# Fitting a nanobody to a bacterial DUF4387 protein

How can a binder cover exposed hydrophobic side chains while accommodating the charges beside them? This site on a bacterial DUF4387 domain-containing protein poses that problem: its helices present phenylalanine, alanine and proline close to acidic and basic groups, with both ends of the chain nearby.

Target sequence: MATATQPLTAFAKVIRSKNSGPFELTFDVMFDEDAPYLFVKRSGVINVENVAAAYSIMASDVLVCTAFDAARAFKITIKRPVSSGDLMDRDVYGCQQHVPLTRLQIPA

Starting nanobody (VHH): QLQLVESGGGLVQAGGSMRLSCAASRNIRDYLVGWHRQAPGKQRELVAKIFYELTVYADSVKGRFTISRDNTKNTVYLQMNSLKVEDTAVYYCAAEDLITERTYWGQGTQVTVSS

The two are predicted to dock like this:
């Protein structure tokens, strides 16, 4: 069965990141509608292993990866790969660190 | 509830093209819609499916068939090019409501590819 994929942004309304502590980043993946939320949830694409791979971190560095049905949202918290304000951190406010997550490919 | 009506089937020579339509009785934007087919003596198999911009094809039809939809017309299409005798089957439209997990089926349309 040949499968074409689509990025997470094809389904999610809002994907954003924020600094949630000195060594933590939190990402919110939010949906406006039940159907795309349930489709992405059923696909299993948002999981510890895929998040760890997307950020080139250990699975143990994924601190939270949880679905909240009532909010039609996923919350993901990881240990920082680069300290906030480091020269390698090109997103000073932490609002673009979610980009690797937006490129997760949703299987059918 | 949701009713699906397939059309566009018929007889076509190998190498030809045909377009199937699946008209839905209501908006299908949030349904996972697919085409299945059943050849004589075989089990029904998935041909293609679509949800939002995501499309999936069976290996046997990839590159030859294209699924698409027009939400303003509540219609899903299957464009079939480079048809082969092996594509001969009854083609069914199916729509899954992801919230209720109920699947609705059309009555099917016959596609016959002659050599």
């Amino acid at each position: 069965m040949a499968t074409a994929t689509q990025p997470l942004t094809a389904f999610a309304k809002v994907i954003r990141s924020k600094n949630s502590g000195p060594f933590e980043l939190t990402f919110d993946v939010m949906f406006d509608e039940d159907a795309p939320y349930l489709f992405v949830k059923r696909s299993g694409v948002i999981n510890v292993e895929n998040v760890a791979a997307a950020y080139s971190i250990m699975a143990s560095d994924v601190l939270v990866c949880t679905a909240f049905d009532a909010a039609r949202a996923f919350k993901i918290t990881i240990k920082r790969p680069v300290s906030s304000g480091d020269l390698m951190d090109r997103d000073v406010y932490g609002c673009q660190q979610h980009v690797p997550l937006t490129r997760l490919q949703i299987p059918a | 509830q949701l009713q699906l009506v397939e059309s566009g089937g018929g007889l076509v020579q190998a190498g030809g093209s045909m377009r199937l339509s699946c008209a839905a009785s209501r908006n299908i934007r949030d349904y996972l819609v697919g085409w299945h087919r059943q050849a004589p003596g075989k089990q029904r198999e998935l041909v293609a499916k679509i949800f939002y911009e995501l499309t999936v094809y069976a290996d046997s039809v990839k590159g030859r068939f294209t699924i698409s939809r027009d939400n303003t017309k509540n219609t899903v299409y299957l464009q079939m090019n480079s048809l082969k005798v092996e594509d001969t089957a009854v083609y069914y439209c199916a729509a899954e409501d992801l919230i209720t997990e109920r699947t609705y089926w059309g009555q099917g349309t016959q596609v016959t590819v002659s050599s």

All structures and outcomes here are computed, and none is confirmed by experiment. Numbering runs sequentially along each chain and follows no antibody scheme. Each step makes one substitution in the binder and is compared with the working design, the best variant so far.

## CDR2, the target's helices and its N-terminus

What happens when Phe51Met replaces a CDR2 ring with a flexible chain?

Prediction: The variant is a poorer predicted binder. Phe51 rests against target Phe11, Ala35, Pro36 and Phe39, a patch that plausibly suits a flat, nonpolar ring. The methionine variant cannot be placed reliably, so its contacts are unknown. Phe51 stays.

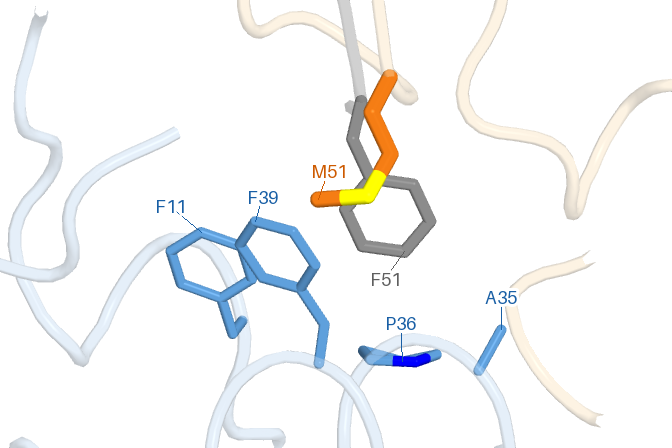
Phe51Met, with the old side chain gray, the new one orange, and target Phe11, Ala35, Pro36 and Phe39 blue. Dashes in these pictures mark polar contacts in a single prediction; a bond that most other predictions lack is treated as absent in the text.

How does the added bulk of Thr55Trp fare?

Prediction: Predicted binding is unchanged, and Thr55 remains. Threonine only grazes target Ala4, whereas tryptophan lies along target Ala2, Thr3 and Ala4, with a backbone hydrogen bond to Ala4. Binder Ile99 also reaches target Leu38, but binder Glu53 loses its backbone bond to target Gln6, perhaps offsetting the gains.

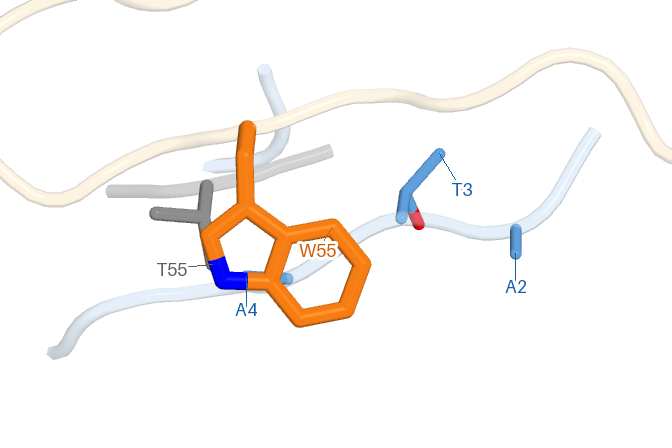
Thr55Trp beside target Ala2, Thr3 and Ala4.

What does Tyr52His do with its smaller, more polar ring?

Prediction: It is expected to hurt, so Tyr52 stays. Tyrosine contacts target Phe11 and Pro36, nonpolar partners that histidine may suit less well. The variant has no dependable modelled arrangement in which to check this.

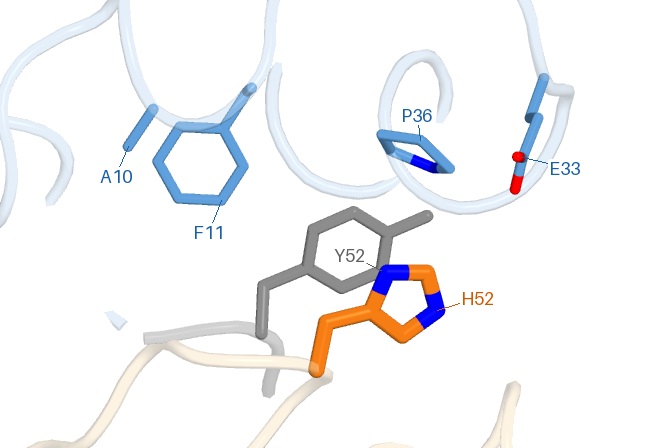
Tyr52His with target Ala10, Phe11, Glu33 and Pro36.

Does removing a hydroxyl through Tyr57Phe matter?

Prediction: The substitution is predicted to be neutral and is not kept. A backbone hydrogen bond with target Ala2 gives way to glancing contact with target Met1 and Thr3, and binder Val56 leaves Met1. These contacts at the chain's tip may contribute little.

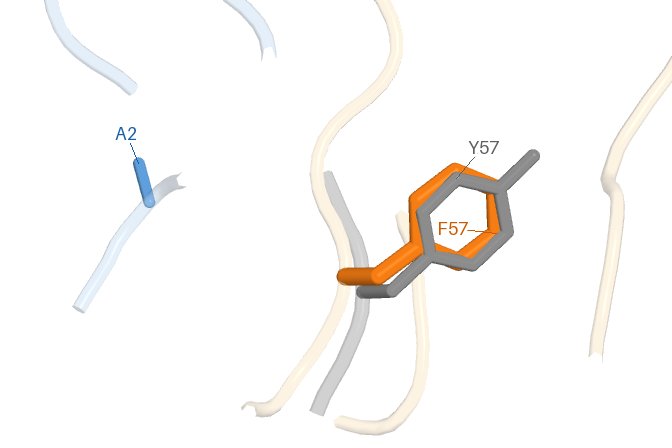
Tyr57Phe near target Ala2.

What follows when Leu54Ala trims a side chain to a methyl group?

Prediction: Predicted affinity increases, and Ala54 enters the working design. Leucine touches target Thr5, Gln6, Phe39 and Ala108, while alanine keeps only the last two. Binder Glu53 now settles against target Gln6 and binder Arg29 forms a salt bridge with target Glu33, although binder Asp59 loses its hydrogen bond to target Ala2. Less bulk may let neighbouring residues seat better.

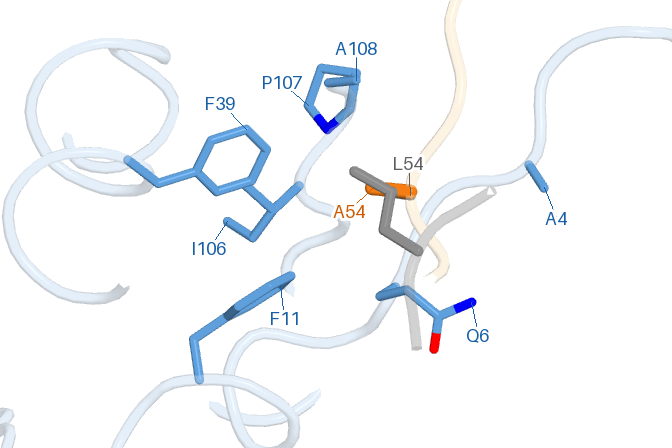
Leu54Ala among target Gln6, Phe11, Phe39 and Ala108.

How does Tyr52Phe, which keeps the ring without its hydroxyl, compare?

Prediction: Predicted affinity holds steady, and Tyr52 is retained. Phenylalanine still meets target Phe11 but no longer Pro36. The six-membered ring appears to matter more than the hydroxyl.

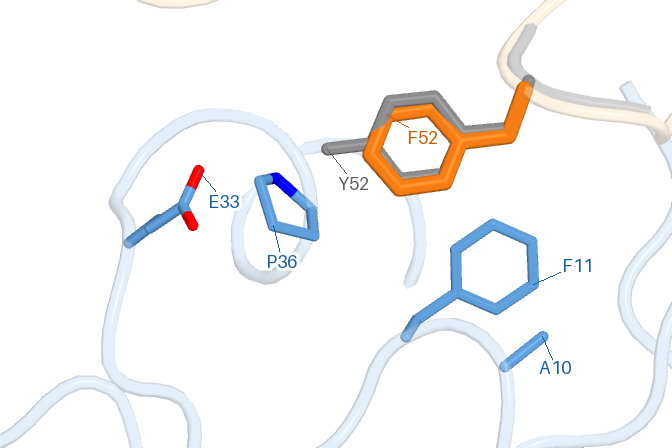
Tyr52Phe facing target Phe11 and Pro36.

## CDR1 beside target Arg42

What comes of introducing a negative charge with Leu32Asp?

Prediction: No real change in binding is expected, so Leu32 stays. Leucine merely brushes target Phe39 and Arg42, whereas aspartate makes a salt bridge with Arg42. The cost of stripping water from both charges may cancel their attraction.

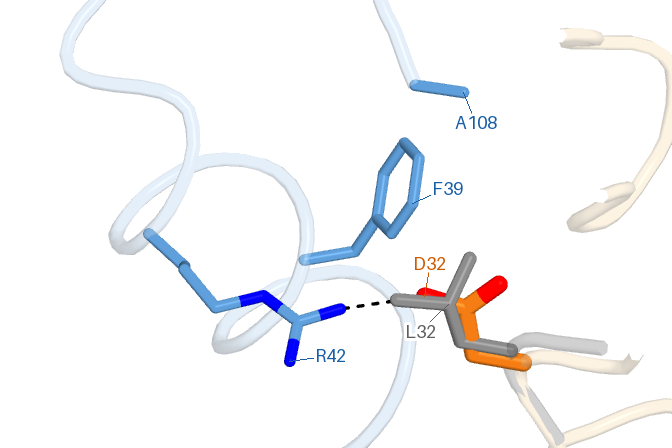
Leu32Asp with target Phe39, Arg42 and Ala108.

## CDR2 between the helices and the target's chain ends

What does an aromatic ring contribute in Thr55Tyr?

Prediction: This step is predicted to be neutral and is set aside. Both residues form a backbone hydrogen bond with target Ala4, and tyrosine also leans against it. A mainly backbone role would explain why threonine, tyrosine and tryptophan fare alike.

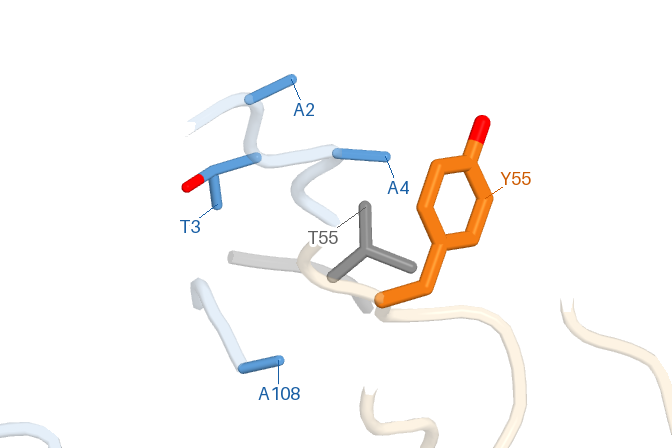
Thr55Tyr alongside target Ala2, Thr3, Ala4 and Ala108.

What is the effect of adding a hydroxyl through Phe51Tyr?

Prediction: Predicted binding is sharply reduced, and Phe51 stays. Phenylalanine sits among target Phe11, Ala35, Pro36 and Phe39, but the tyrosine variant has no trustworthy placement. The patch may offer a hydroxyl neither room nor a partner. Together with the methionine result, this suggests that both shape and nonpolar character count.

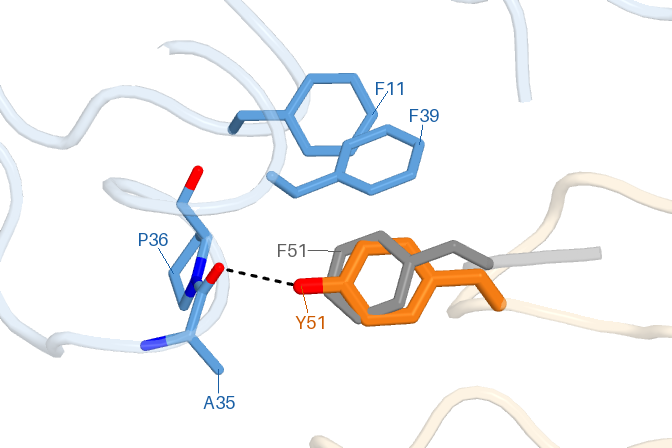
Phe51Tyr at target Phe11, Ala35, Pro36 and Phe39.

How does the design respond to the larger side chain of Val56Phe?

Prediction: It is about as good a predicted binder as before, so Val56 remains. Valine touches target Ala108, and phenylalanine adds target Ala4, Phe39 and Pro107. Neighbouring contacts rearrange, however, and binder Thr55 loses its backbone bond to Ala4, which may even the balance.

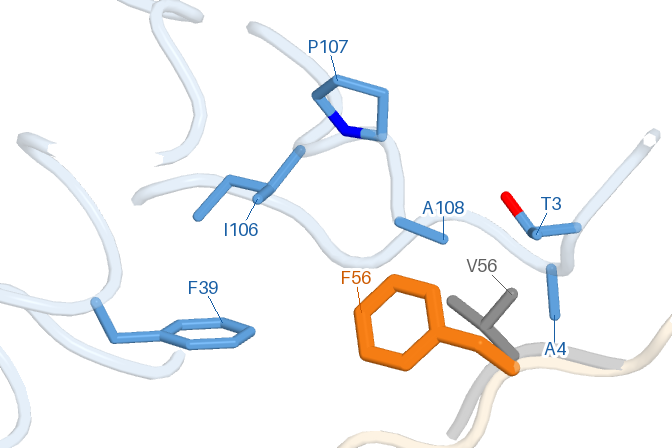
Val56Phe near target Ala4, Phe39, Pro107 and Ala108, with the old binder laid onto the new pose.

And what of the double ring of Val56Trp?

Prediction: Predicted binding is again unchanged, and the substitution is dropped. Tryptophan extends beyond target Ala108 to Phe39 and Pro107, and hydrogen-bonds to the backbone of target Ile106. Binder Thr55 again loses its bond to target Ala4, suggesting a similar trade.

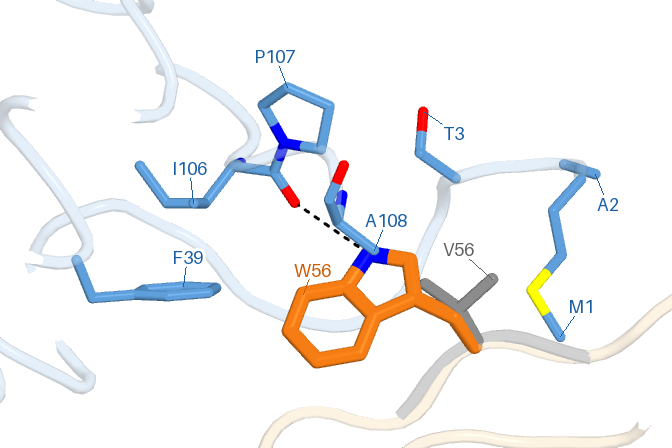
Val56Trp near target Phe39, Ile106, Pro107 and Ala108, with the old binder superimposed on the new pose.

What happens when Ala54Met lengthens the side chain?

Prediction: Predicted affinity decreases, so Ala54 stays. Methionine keeps alanine's contacts with target Phe39 and Ala108 and adds target Gln6 and Phe11, but binder Glu53 no longer rests on Gln6. Like leucine, it may crowd its neighbour.

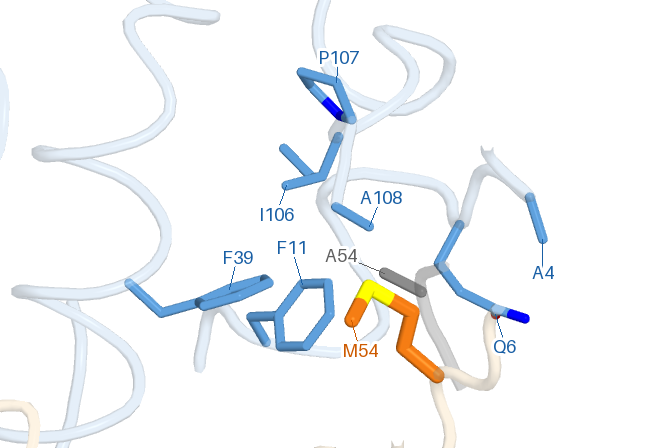
Ala54Met among target Gln6, Phe11, Phe39 and Ala108.

## Around target Glu33

What does exchanging an acid for an amide, Asp30Asn, do in CDR1?

Prediction: The variant is a better predicted binder and becomes the working design. Aspartate holds a negative charge near target Glu33, whereas asparagine hydrogen-bonds to it, and both touch target Ala35. A likely repulsion becomes an attraction with little change in shape.

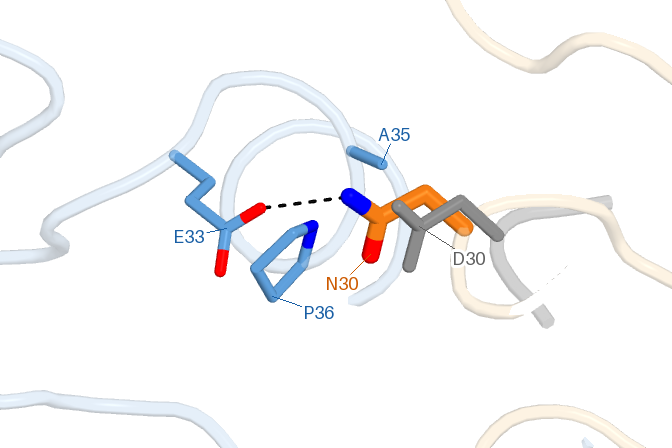
Asp30Asn beside target Glu33, Ala35 and Pro36.

How does a shorter polar group perform in Asn30Ser?

Prediction: The substitution is predicted to be deleterious, and Asn30 is kept. Serine loses the bond to target Glu33 and scarcely reaches target Ala35. Being uncharged seems insufficient without the length to meet these partners.

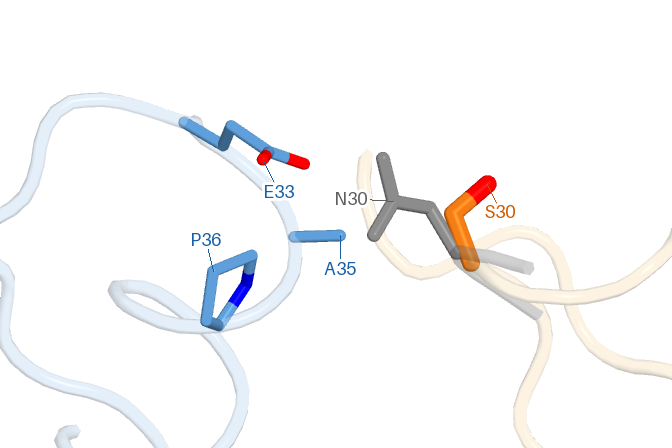
Asn30Ser with target Glu33, Ala35 and Pro36.

What results from enlarging the nearby CDR2 ring with Tyr52Trp?

Prediction: Predicted binding is reduced, so Tyr52 stays. Tryptophan preserves the contacts with target Phe11 and Pro36 and also meets target Glu33, which loses its hydrogen bond to binder Asn30. The larger ring may disturb that pairing.

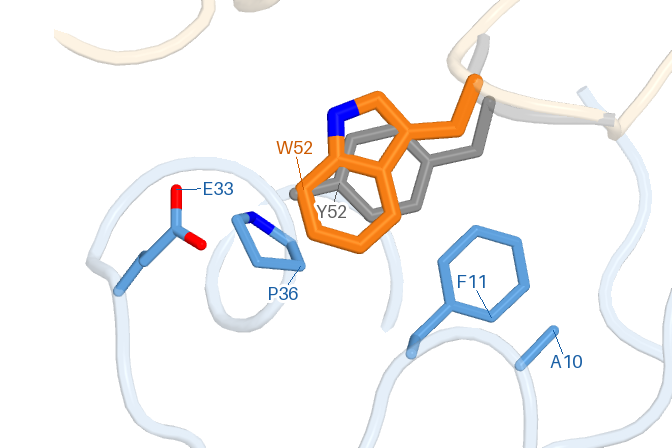
Tyr52Trp next to target Phe11, Glu33 and Pro36.

## CDR2 around target Ala108

How does Val56Tyr, a ring with a polar tip, fare?

Prediction: It is expected to help, and Tyr56 joins the working design. Valine at this stage contacts target Met1, Thr3 and Ala108, yet tyrosine only skims the last two. The contacts do not explain the gain. Phenylalanine and tryptophan were tested before Asp30Asn, so the hydroxyl's effect is not isolated.

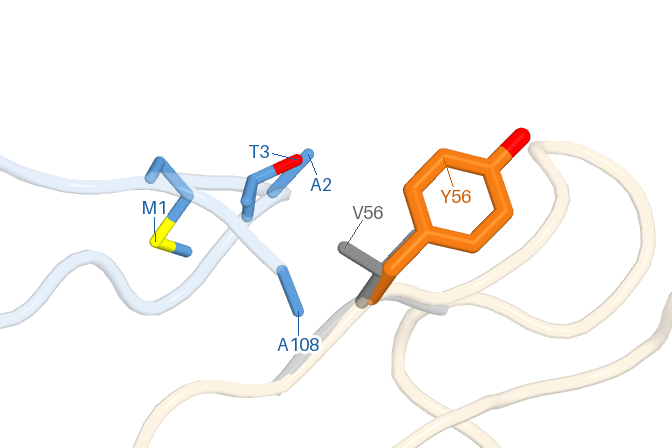
Val56Tyr near target Met1, Ala2, Thr3 and Ala108.

What happens when Lys49Phe exchanges a positive charge for a ring?

Prediction: This is a far poorer predicted binder, and Lys49 stays. Phenylalanine keeps lysine's contact with target Ala108 and, along with binder Leu32, gains target Phe39. Meanwhile, binder Ala54 loses Ala108 and binder Leu98 loses target Ala35. The rigid ring may unseat its neighbours, though the missing charge could also matter.

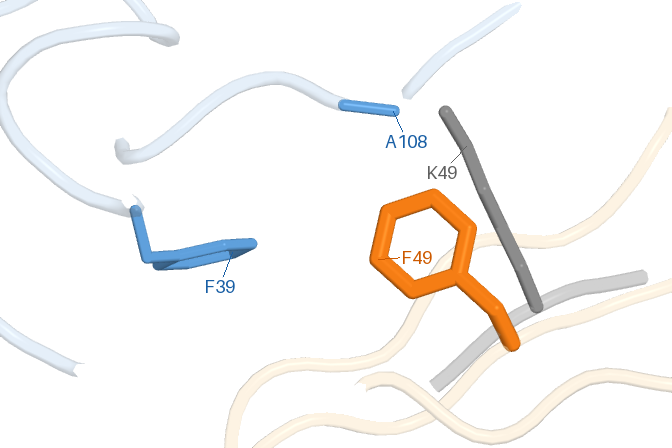
Lys49Phe with target Phe39 and Ala108.

What does a short, branched side chain do in Ala54Val?

Prediction: Predicted affinity is about the same, so Ala54 remains. Alanine now touches target Gln6 and Ala108, and valine adds target Phe11, Phe39 and Pro107. The position seems to accept compact side chains more readily than the longer leucine or methionine.

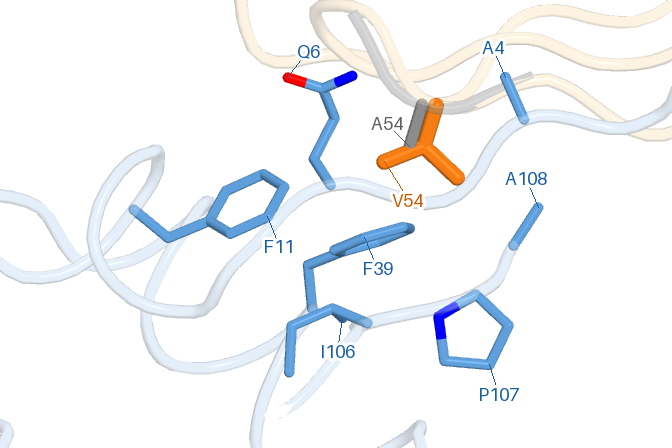
Ala54Val among target Gln6, Phe11, Phe39, Pro107 and Ala108.

## The whole interface

The best design overall carries Leu54Ala, Asp30Asn and Val56Tyr. It is a far better predicted binder than the start, and its interface is modelled with moderate confidence.

Final sequence: QLQLVESGGGLVQAGGSMRLSCAASRNIRNYLVGWHRQAPGKQRELVAKIFYEATYYADSVKGRFTISRDNTKNTVYLQMNSLKVEDTAVYYCAAEDLITERTYWGQGTQVTVSS

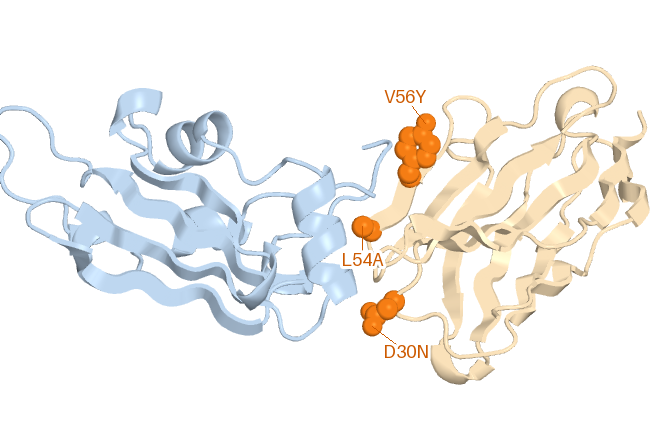
The final complex, with the target pale blue, the binder pale orange and side chains that differ from the start as orange spheres.

The predictions favor an aromatic core in CDR2: Phe51 against target Phe11, Ala35, Pro36 and Phe39, supported by tyrosine or phenylalanine at binder position 52. Nearby, they prefer lysine over phenylalanine at 49, a compact alanine or valine at 54 and, for unclear reasons, tyrosine at 56. Binder Glu53 and Thr55 use their backbones to bond with target Gln6 and Ala4.

At the charged rim, they favor asparagine at binder position 30, which joins binder Arg29 in engaging target Glu33. In CDR3, Glu96 pairs with target Arg42, Leu98 covers target Ala35 and Phe39, and Ile99 meets target Asp34 and Leu38, although no step tests these three.

The predictions argue against methionine or tyrosine at binder position 51, histidine or tryptophan at 52, long chains at 54, and aspartate or serine at 30. They give little reason to add bulk for extra contact when it costs a neighbouring residue its own interaction.